The target is a CDC27 family protein from an unclassified Lebetimonas, and the sequence used here may be a single domain of it.

Target sequence: MTLAKNYYKNGDYENALKWAKNANLQNKNKPESWIIVAKSLYKLNQKQKAIKILKIYYDYTKNKDILNIIERMKNGETF

Starting nanobody sequence: QVQLVQSGGGLVQAGGSLRLSCAASVRGASPDLMGWYRQAPGKQRELVADILFGIIIRYADSGKGRFTISRDNAKNTVYLQMNRLKPEDTAVYYCHAELFTGRPDEAWGQGTQVTVSS

Backbone model:
């Protein structure tokens, strides 16, 4: 998890995506890896895919923080 | 690039069962999202079921409780078991896969007809 977060902070969104996807297999109840997957896709100009993943995760968890991120992405906010 | 090959489908009487298969041919990574859509004549293509990262399964209300999606990771194959079929399940069924990388990649299967007679 920390590895993906560091790649994201450094602007290496492809590696951030790769390592965040691996982290999803470890604990699906922790939103951080799902958020980094979506944010990485967003930075890679895949906004619709990012929102799709977060909508699926929101429907599964009902985590309101996820809903907030979805709305910010729809509004074109910077992450 | 993802290529999808579907098998299964056909004609079945109401109350019967069918199992659809979809094998993904990919170099290296498995698809991240795999699932099934269907399209009846005069209607829009709609989700039936999918599985994201092999973790989160979604079912559309129309098949919930009757349809089961599963995935064999070793074969990169997704299955749709359809039980207690109804005439309203009649449609062309499409496999769908997405690979979430720096280069977006998605594919659709060729489609298979499912016809449920009363």

The site is largely helical. It combines hydrophobic target residues, including W34, L41, I53 and I56, with the lysines K21, K49 and K52 and the loop residues K28 and Q46. The nanobody meets it mainly through CDR2 and CDR3. Numbering runs sequentially along each chain rather than by an antibody scheme, and both chains have an I56. None of these binders has been made or tested, so all structures and binding effects are predictions.

## Round 1: R58Y

The first substitution is R58Y, in the binder's CDR2, where the arginine rests against target I56. The variant ranks about level with the starting design, which remains the running best.

Y58 reaches target D59 as well as I56, and binder L33, Y37 and D50 all engage target K52. These added contacts bring no clear predicted benefit.

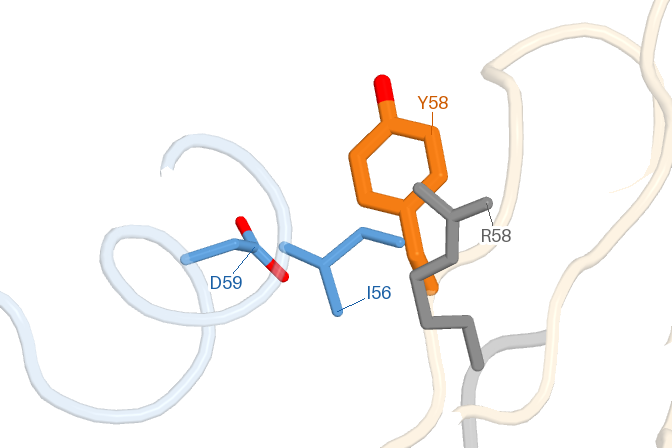
R58Y beside target I56 and D59, with the old side chain in gray, the new one in orange and target residues in blue. Dashes in these pictures mark polar contacts in a single prediction; the discussion ignores those that don't recur across predictions.

## Round 2: G102K

G102K adds a side chain in CDR3, where the glycine only grazes target E14, L17, L44 and Q46. This design outperforms the start in silico and becomes the running best.

K102 lies against E14 and forms a salt bridge with it. Its backbone hydrogen-bonds to Q46, while binder T101 loses its own bond to that residue. The gain plausibly comes from filling an underused edge of the site with a side chain that suits the nearby glutamate.

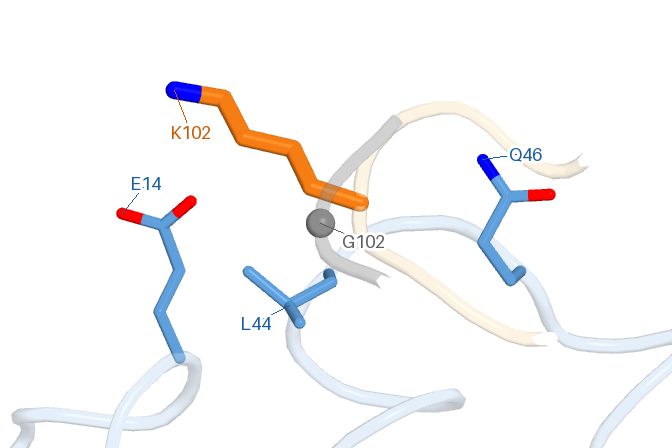
G102K with target E14, L44 and Q46.

## Round 3: R58Y

R58Y now goes into the design carrying K102, again replacing an arginine that touches target I56. It ranks worse than the running best and is set aside.

As in round 1, the tyrosine meets target I56 and D59, and the same contacts form around target K52. They do not explain the different outcome.

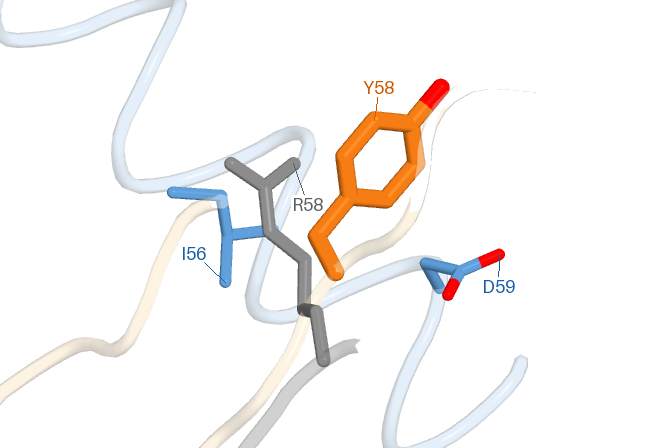
R58Y with target I56 and D59.

## Round 4: R103Q

R103Q changes a CDR3 arginine that has no stable contact with the target. The variant is predicted to bind much more weakly and is dropped.

Q103 makes no stable contact either, but its neighbors change. Binder D105 gains a salt bridge to target K49, while F100 loses its backbone hydrogen bond to target K21 and K102 loses hold of target E14. R103 may therefore help position the loop.

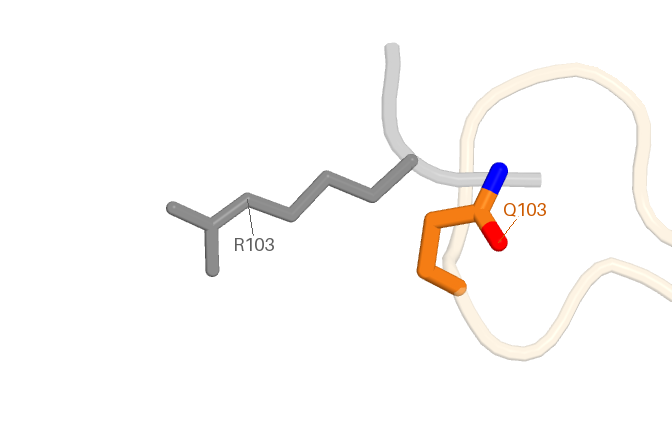
R103Q, with the old binder laid onto the new pose and no target residue near enough to draw.

## Round 5: L52F

Binder L52, in CDR2, sits against target W34 and I56, and L52F replaces it with an aromatic ring. The substitution is predicted to diminish binding sharply, so leucine stays.

F52 keeps both partners and also touches target I53. A large, rigid ring probably fits this hydrophobic patch less comfortably than leucine, even though it reaches further.

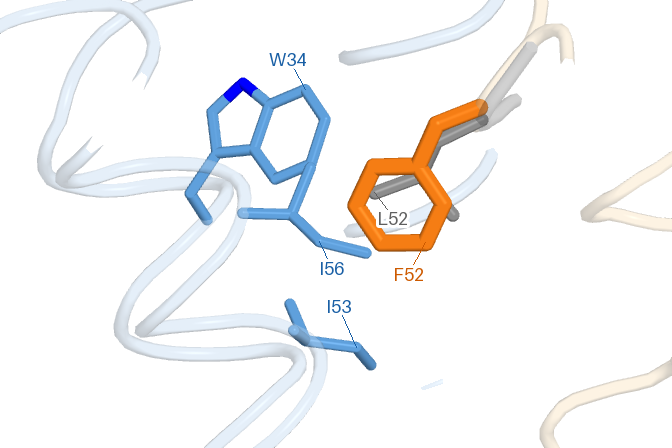
L52F with target W34, I53 and I56.

## Round 6: P104R

P104R replaces the CDR3 proline that leans on target Q46. The result ranks far worse than the running best and is discarded.

Binder T101 regains its backbone bond to Q46, but the proline's packing is gone and R104 lies close to target K49. Repulsion between the positive charges is a likely cause, perhaps compounded by a looser loop.

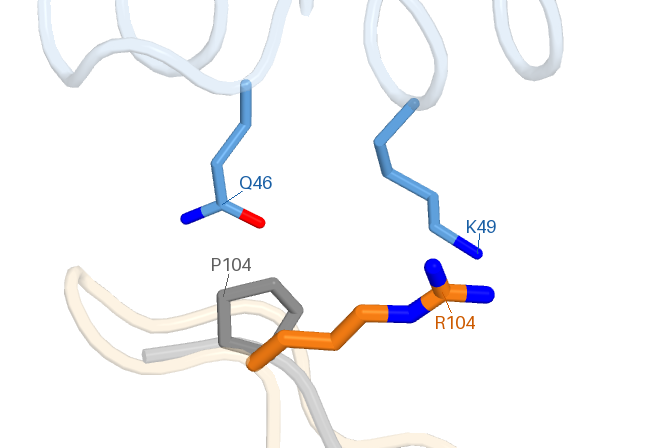
P104R with target Q46 and K49.

## Round 7: R58I

R58I puts a branched hydrocarbon in place of the binder arginine that contacts target I56. It underperforms in silico by a wide margin and is not kept.

I58 touches target I56 and D59, binder L33 meets target K52, and T101 bonds to target Q46. Nothing here accounts for so large a decline, although isoleucine offers no polar group to the acidic D59.

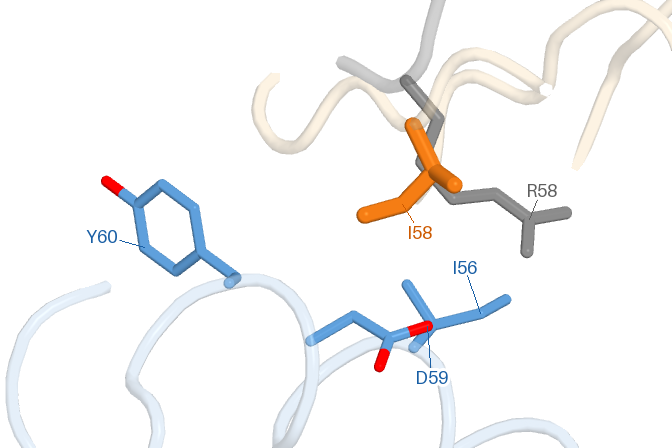
R58I with target I56, D59 and Y60.

## Round 8: L52Y

L52Y swaps the binder leucine on target W34 and I56 for tyrosine. This variant is predicted to bind far more weakly, and the running best stands.

Y52 holds target I56 but loses W34. Binder K102 also loses its salt bridge to target E14, while T101 bonds to Q46. Together with round 5, this suggests that the space is too tight for an aromatic ring.

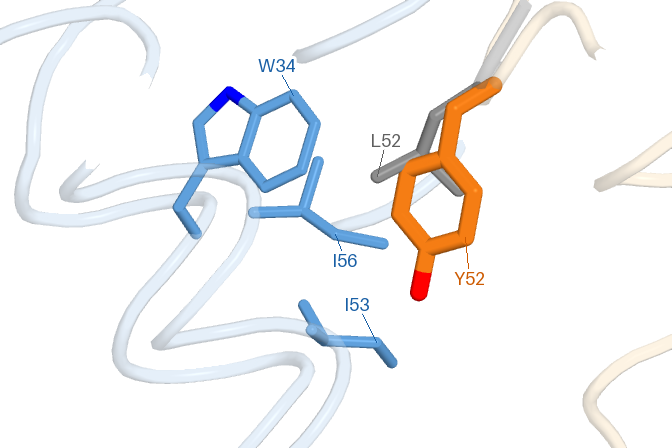
L52Y with target W34, I53 and I56.

## Round 9: K102H

K102H replaces the binder lysine that pairs with target E14 and bonds through its backbone to Q46. The design ranks about the same, and lysine is retained.

H102 packs against target E14 and L44 without either polar link. The salt bridge thus appears dispensable, and occupying this space may matter more than charge.

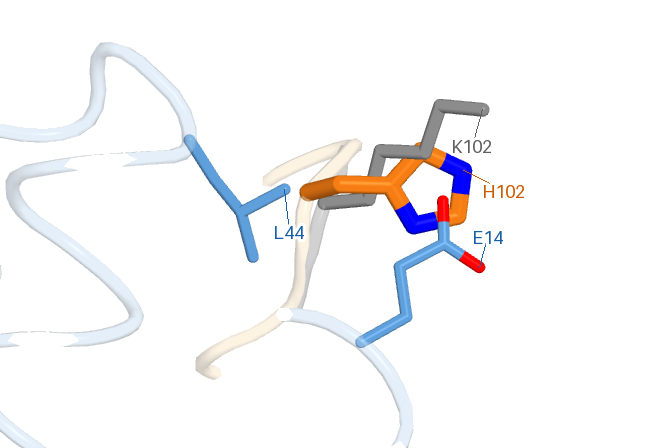
K102H with target E14 and L44.

## Round 10: K102R

K102R exchanges the same lysine, with its links to target E14 and Q46, for another long, positive side chain. Predicted binding is essentially unchanged, as is the running best.

R102 preserves those interactions and adds contact with target L44. Since lysine, histidine and arginine fare alike, the position seems tolerant of sizeable polar residues.

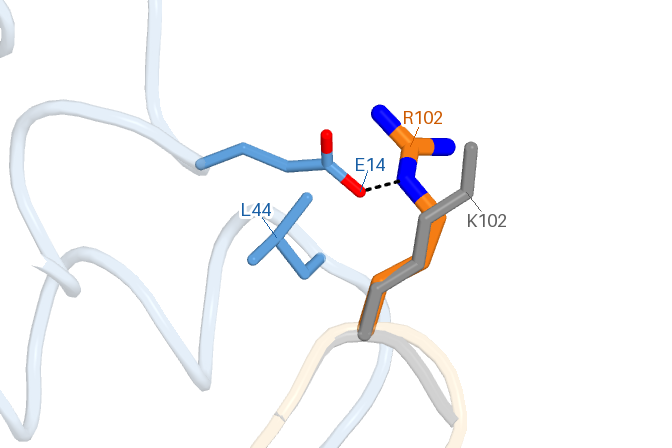
K102R with target E14 and L44.

## Round 11: I56F

I56F enlarges the binder's CDR2 isoleucine, which nestles among target W34, I56, Y57 and Y60. The variant falls far below the running best in silico and is dropped.

F56 keeps W34 and Y60 but no longer touches target I56 or Y57, while binder T101 bonds to target Q46. The flat ring probably cannot settle into a hollow that suits branched isoleucine.

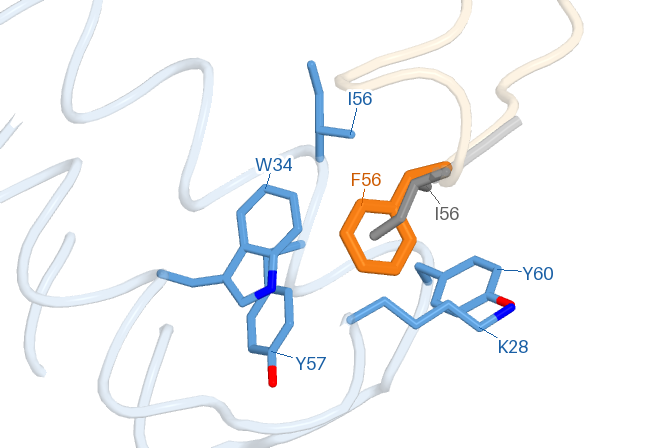
Binder I56F with target K28, W34, I56, Y57 and Y60.

## Round 12: I56H

I56H places a polar ring at the same binder position, where isoleucine contacts target W34, I56, Y57 and Y60. It is predicted to diminish binding greatly, so isoleucine remains.

H56 touches only target K28 and W34, and a new salt bridge from binder R58 to target D59 does not compensate. Both rings give up target I56 and Y57, which points to shape as the shared problem.

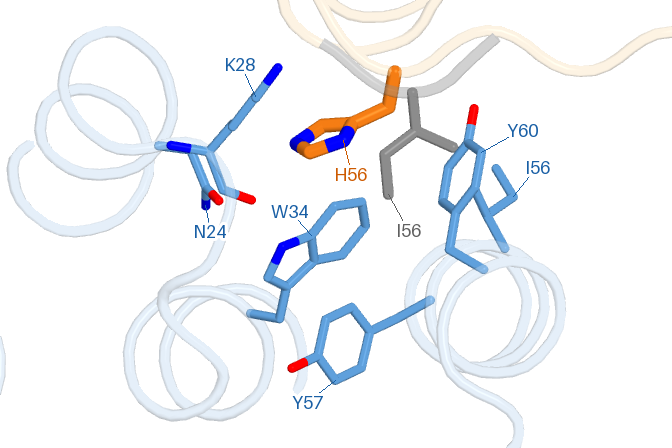
Binder I56H with target N24, K28, W34, I56, Y57 and Y60.

## Round 13: R58L

R58L substitutes leucine for the binder arginine beside target I56. It underperforms the running best in silico and is not carried forward.

L58 contacts target I56 and D59, binder L33 and Y37 engage target K52, and T101 bonds to Q46. On this background tyrosine, isoleucine and leucine all add contacts yet trail arginine. Losing a positive charge near D59 might contribute, but the contacts do not settle the matter.

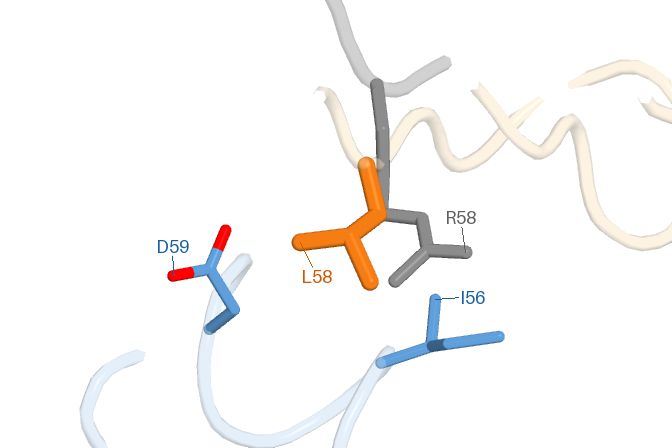
R58L with target I56 and D59.

## Round 14: F53Q

F53Q changes a CDR2 phenylalanine that, in the running best, lies against target K21, N24, W34 and I53. The variant is predicted to bind more tightly and becomes the new running best.

Q53 still packs against K21 and W34, and it hydrogen-bonds to N24 and the K21 backbone. Its amide likely satisfies polar groups that the ring could only cover. Elsewhere, binder L33 meets target I56, E98 packs against target K52 and T101 bonds to Q46, while K102 loses its salt bridge to E14.

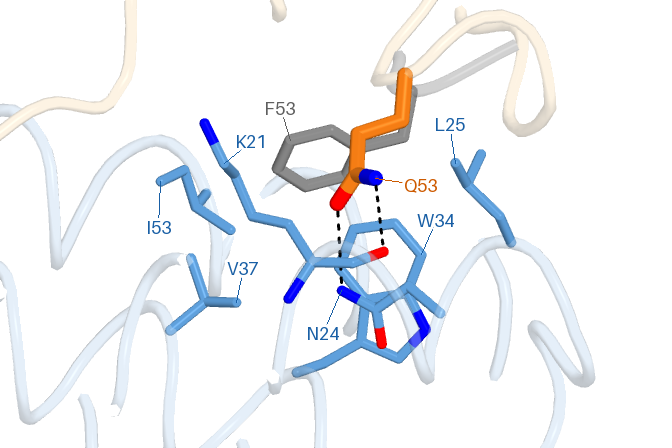
F53Q with target K21, N24, L25, W34, V37 and I53.

## Round 15: R58Y

R58Y is applied to the design carrying Q53 and K102, in which the arginine still touches target I56. The combination ranks better and takes over as the running best.

Y58 contacts target I56 and D59. Around target K52, binder L33 packs, Y37 forms a hydrogen bond and D50 forms a salt bridge. L33 leaves target I56, and E98 no longer packs against K52. The same new contacts arose in rounds 1 and 3, so they alone cannot explain the gain. The tyrosine's value may depend on Q53.

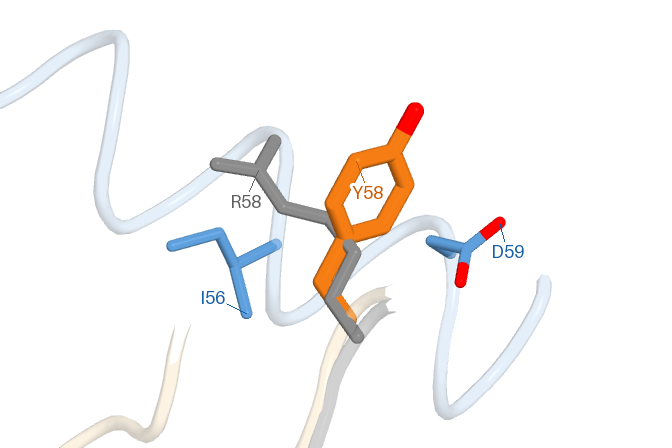
R58Y with target I56 and D59.

## Round 16: L99V

L99V shortens a CDR3 residue whose backbone hydrogen-bonds to target K49. The variant ranks on a par with the running best, which keeps its leucine.

V99 only brushes K49, so that bond seems to contribute little by itself.

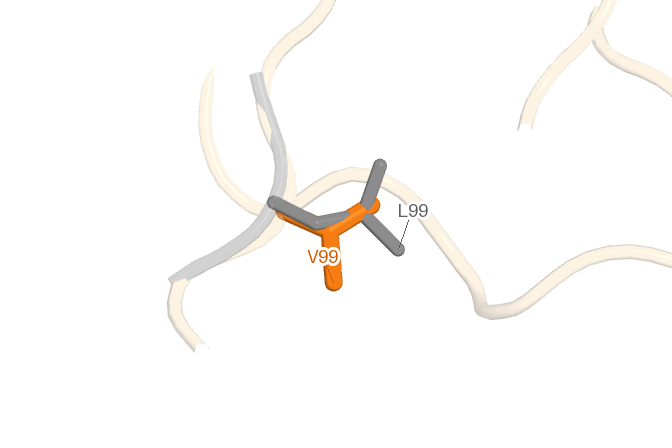
L99V, with no target residue near enough to draw.

## What the target wants

The best design overall carries F53Q, R58Y and G102K. It ranks far better than the start, and its interface is predicted with confidence.

Final sequence: QVQLVQSGGGLVQAGGSLRLSCAASVRGASPDLMGWYRQAPGKQRELVADILQGIIIYYADSGKGRFTISRDNAKNTVYLQMNRLKPEDTAVYYCHAELFTKRPDEAWGQGTQVTVSS

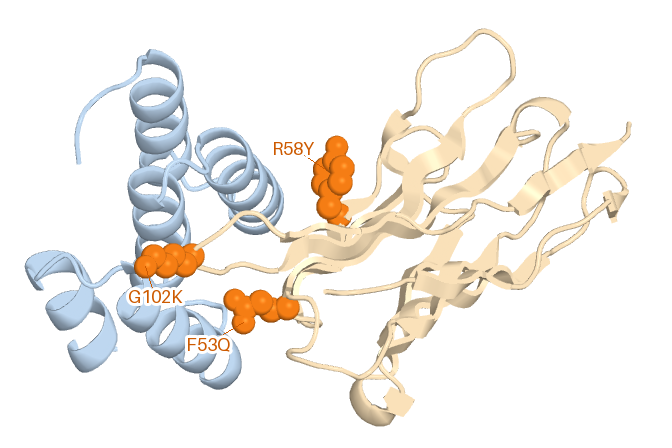
The final complex, with the target in pale blue, the binder in pale orange and side chains that differ from the start as orange spheres.

The predictions favor branched aliphatic side chains at binder positions 52 and 56, against the hydrophobic surface around target W34. At 53 they favor glutamine, which can both pack and hydrogen-bond to target K21 and N24. Binder I55 covers target L25, K28 and W34, while F100 lies against target K21, V37, L41, K49 and I53, though neither was varied.

Acidic binder residues meet the target's lysines in the final model: D32 pairs with K21, and D50 and E98 with K52. Tyrosine at binder 58 is favored only in the design containing Q53. At 102, lysine is preferred to glycine, and histidine or arginine does about as well. The final K102 retains only its backbone bond to target Q46, so a salt bridge to E14 does not appear essential.

The predictions argue for keeping binder R103 and P104. They disfavor aromatic rings at 52 and 56, isoleucine or leucine at 58 on the background tried, and arginine at 104, beside target K49.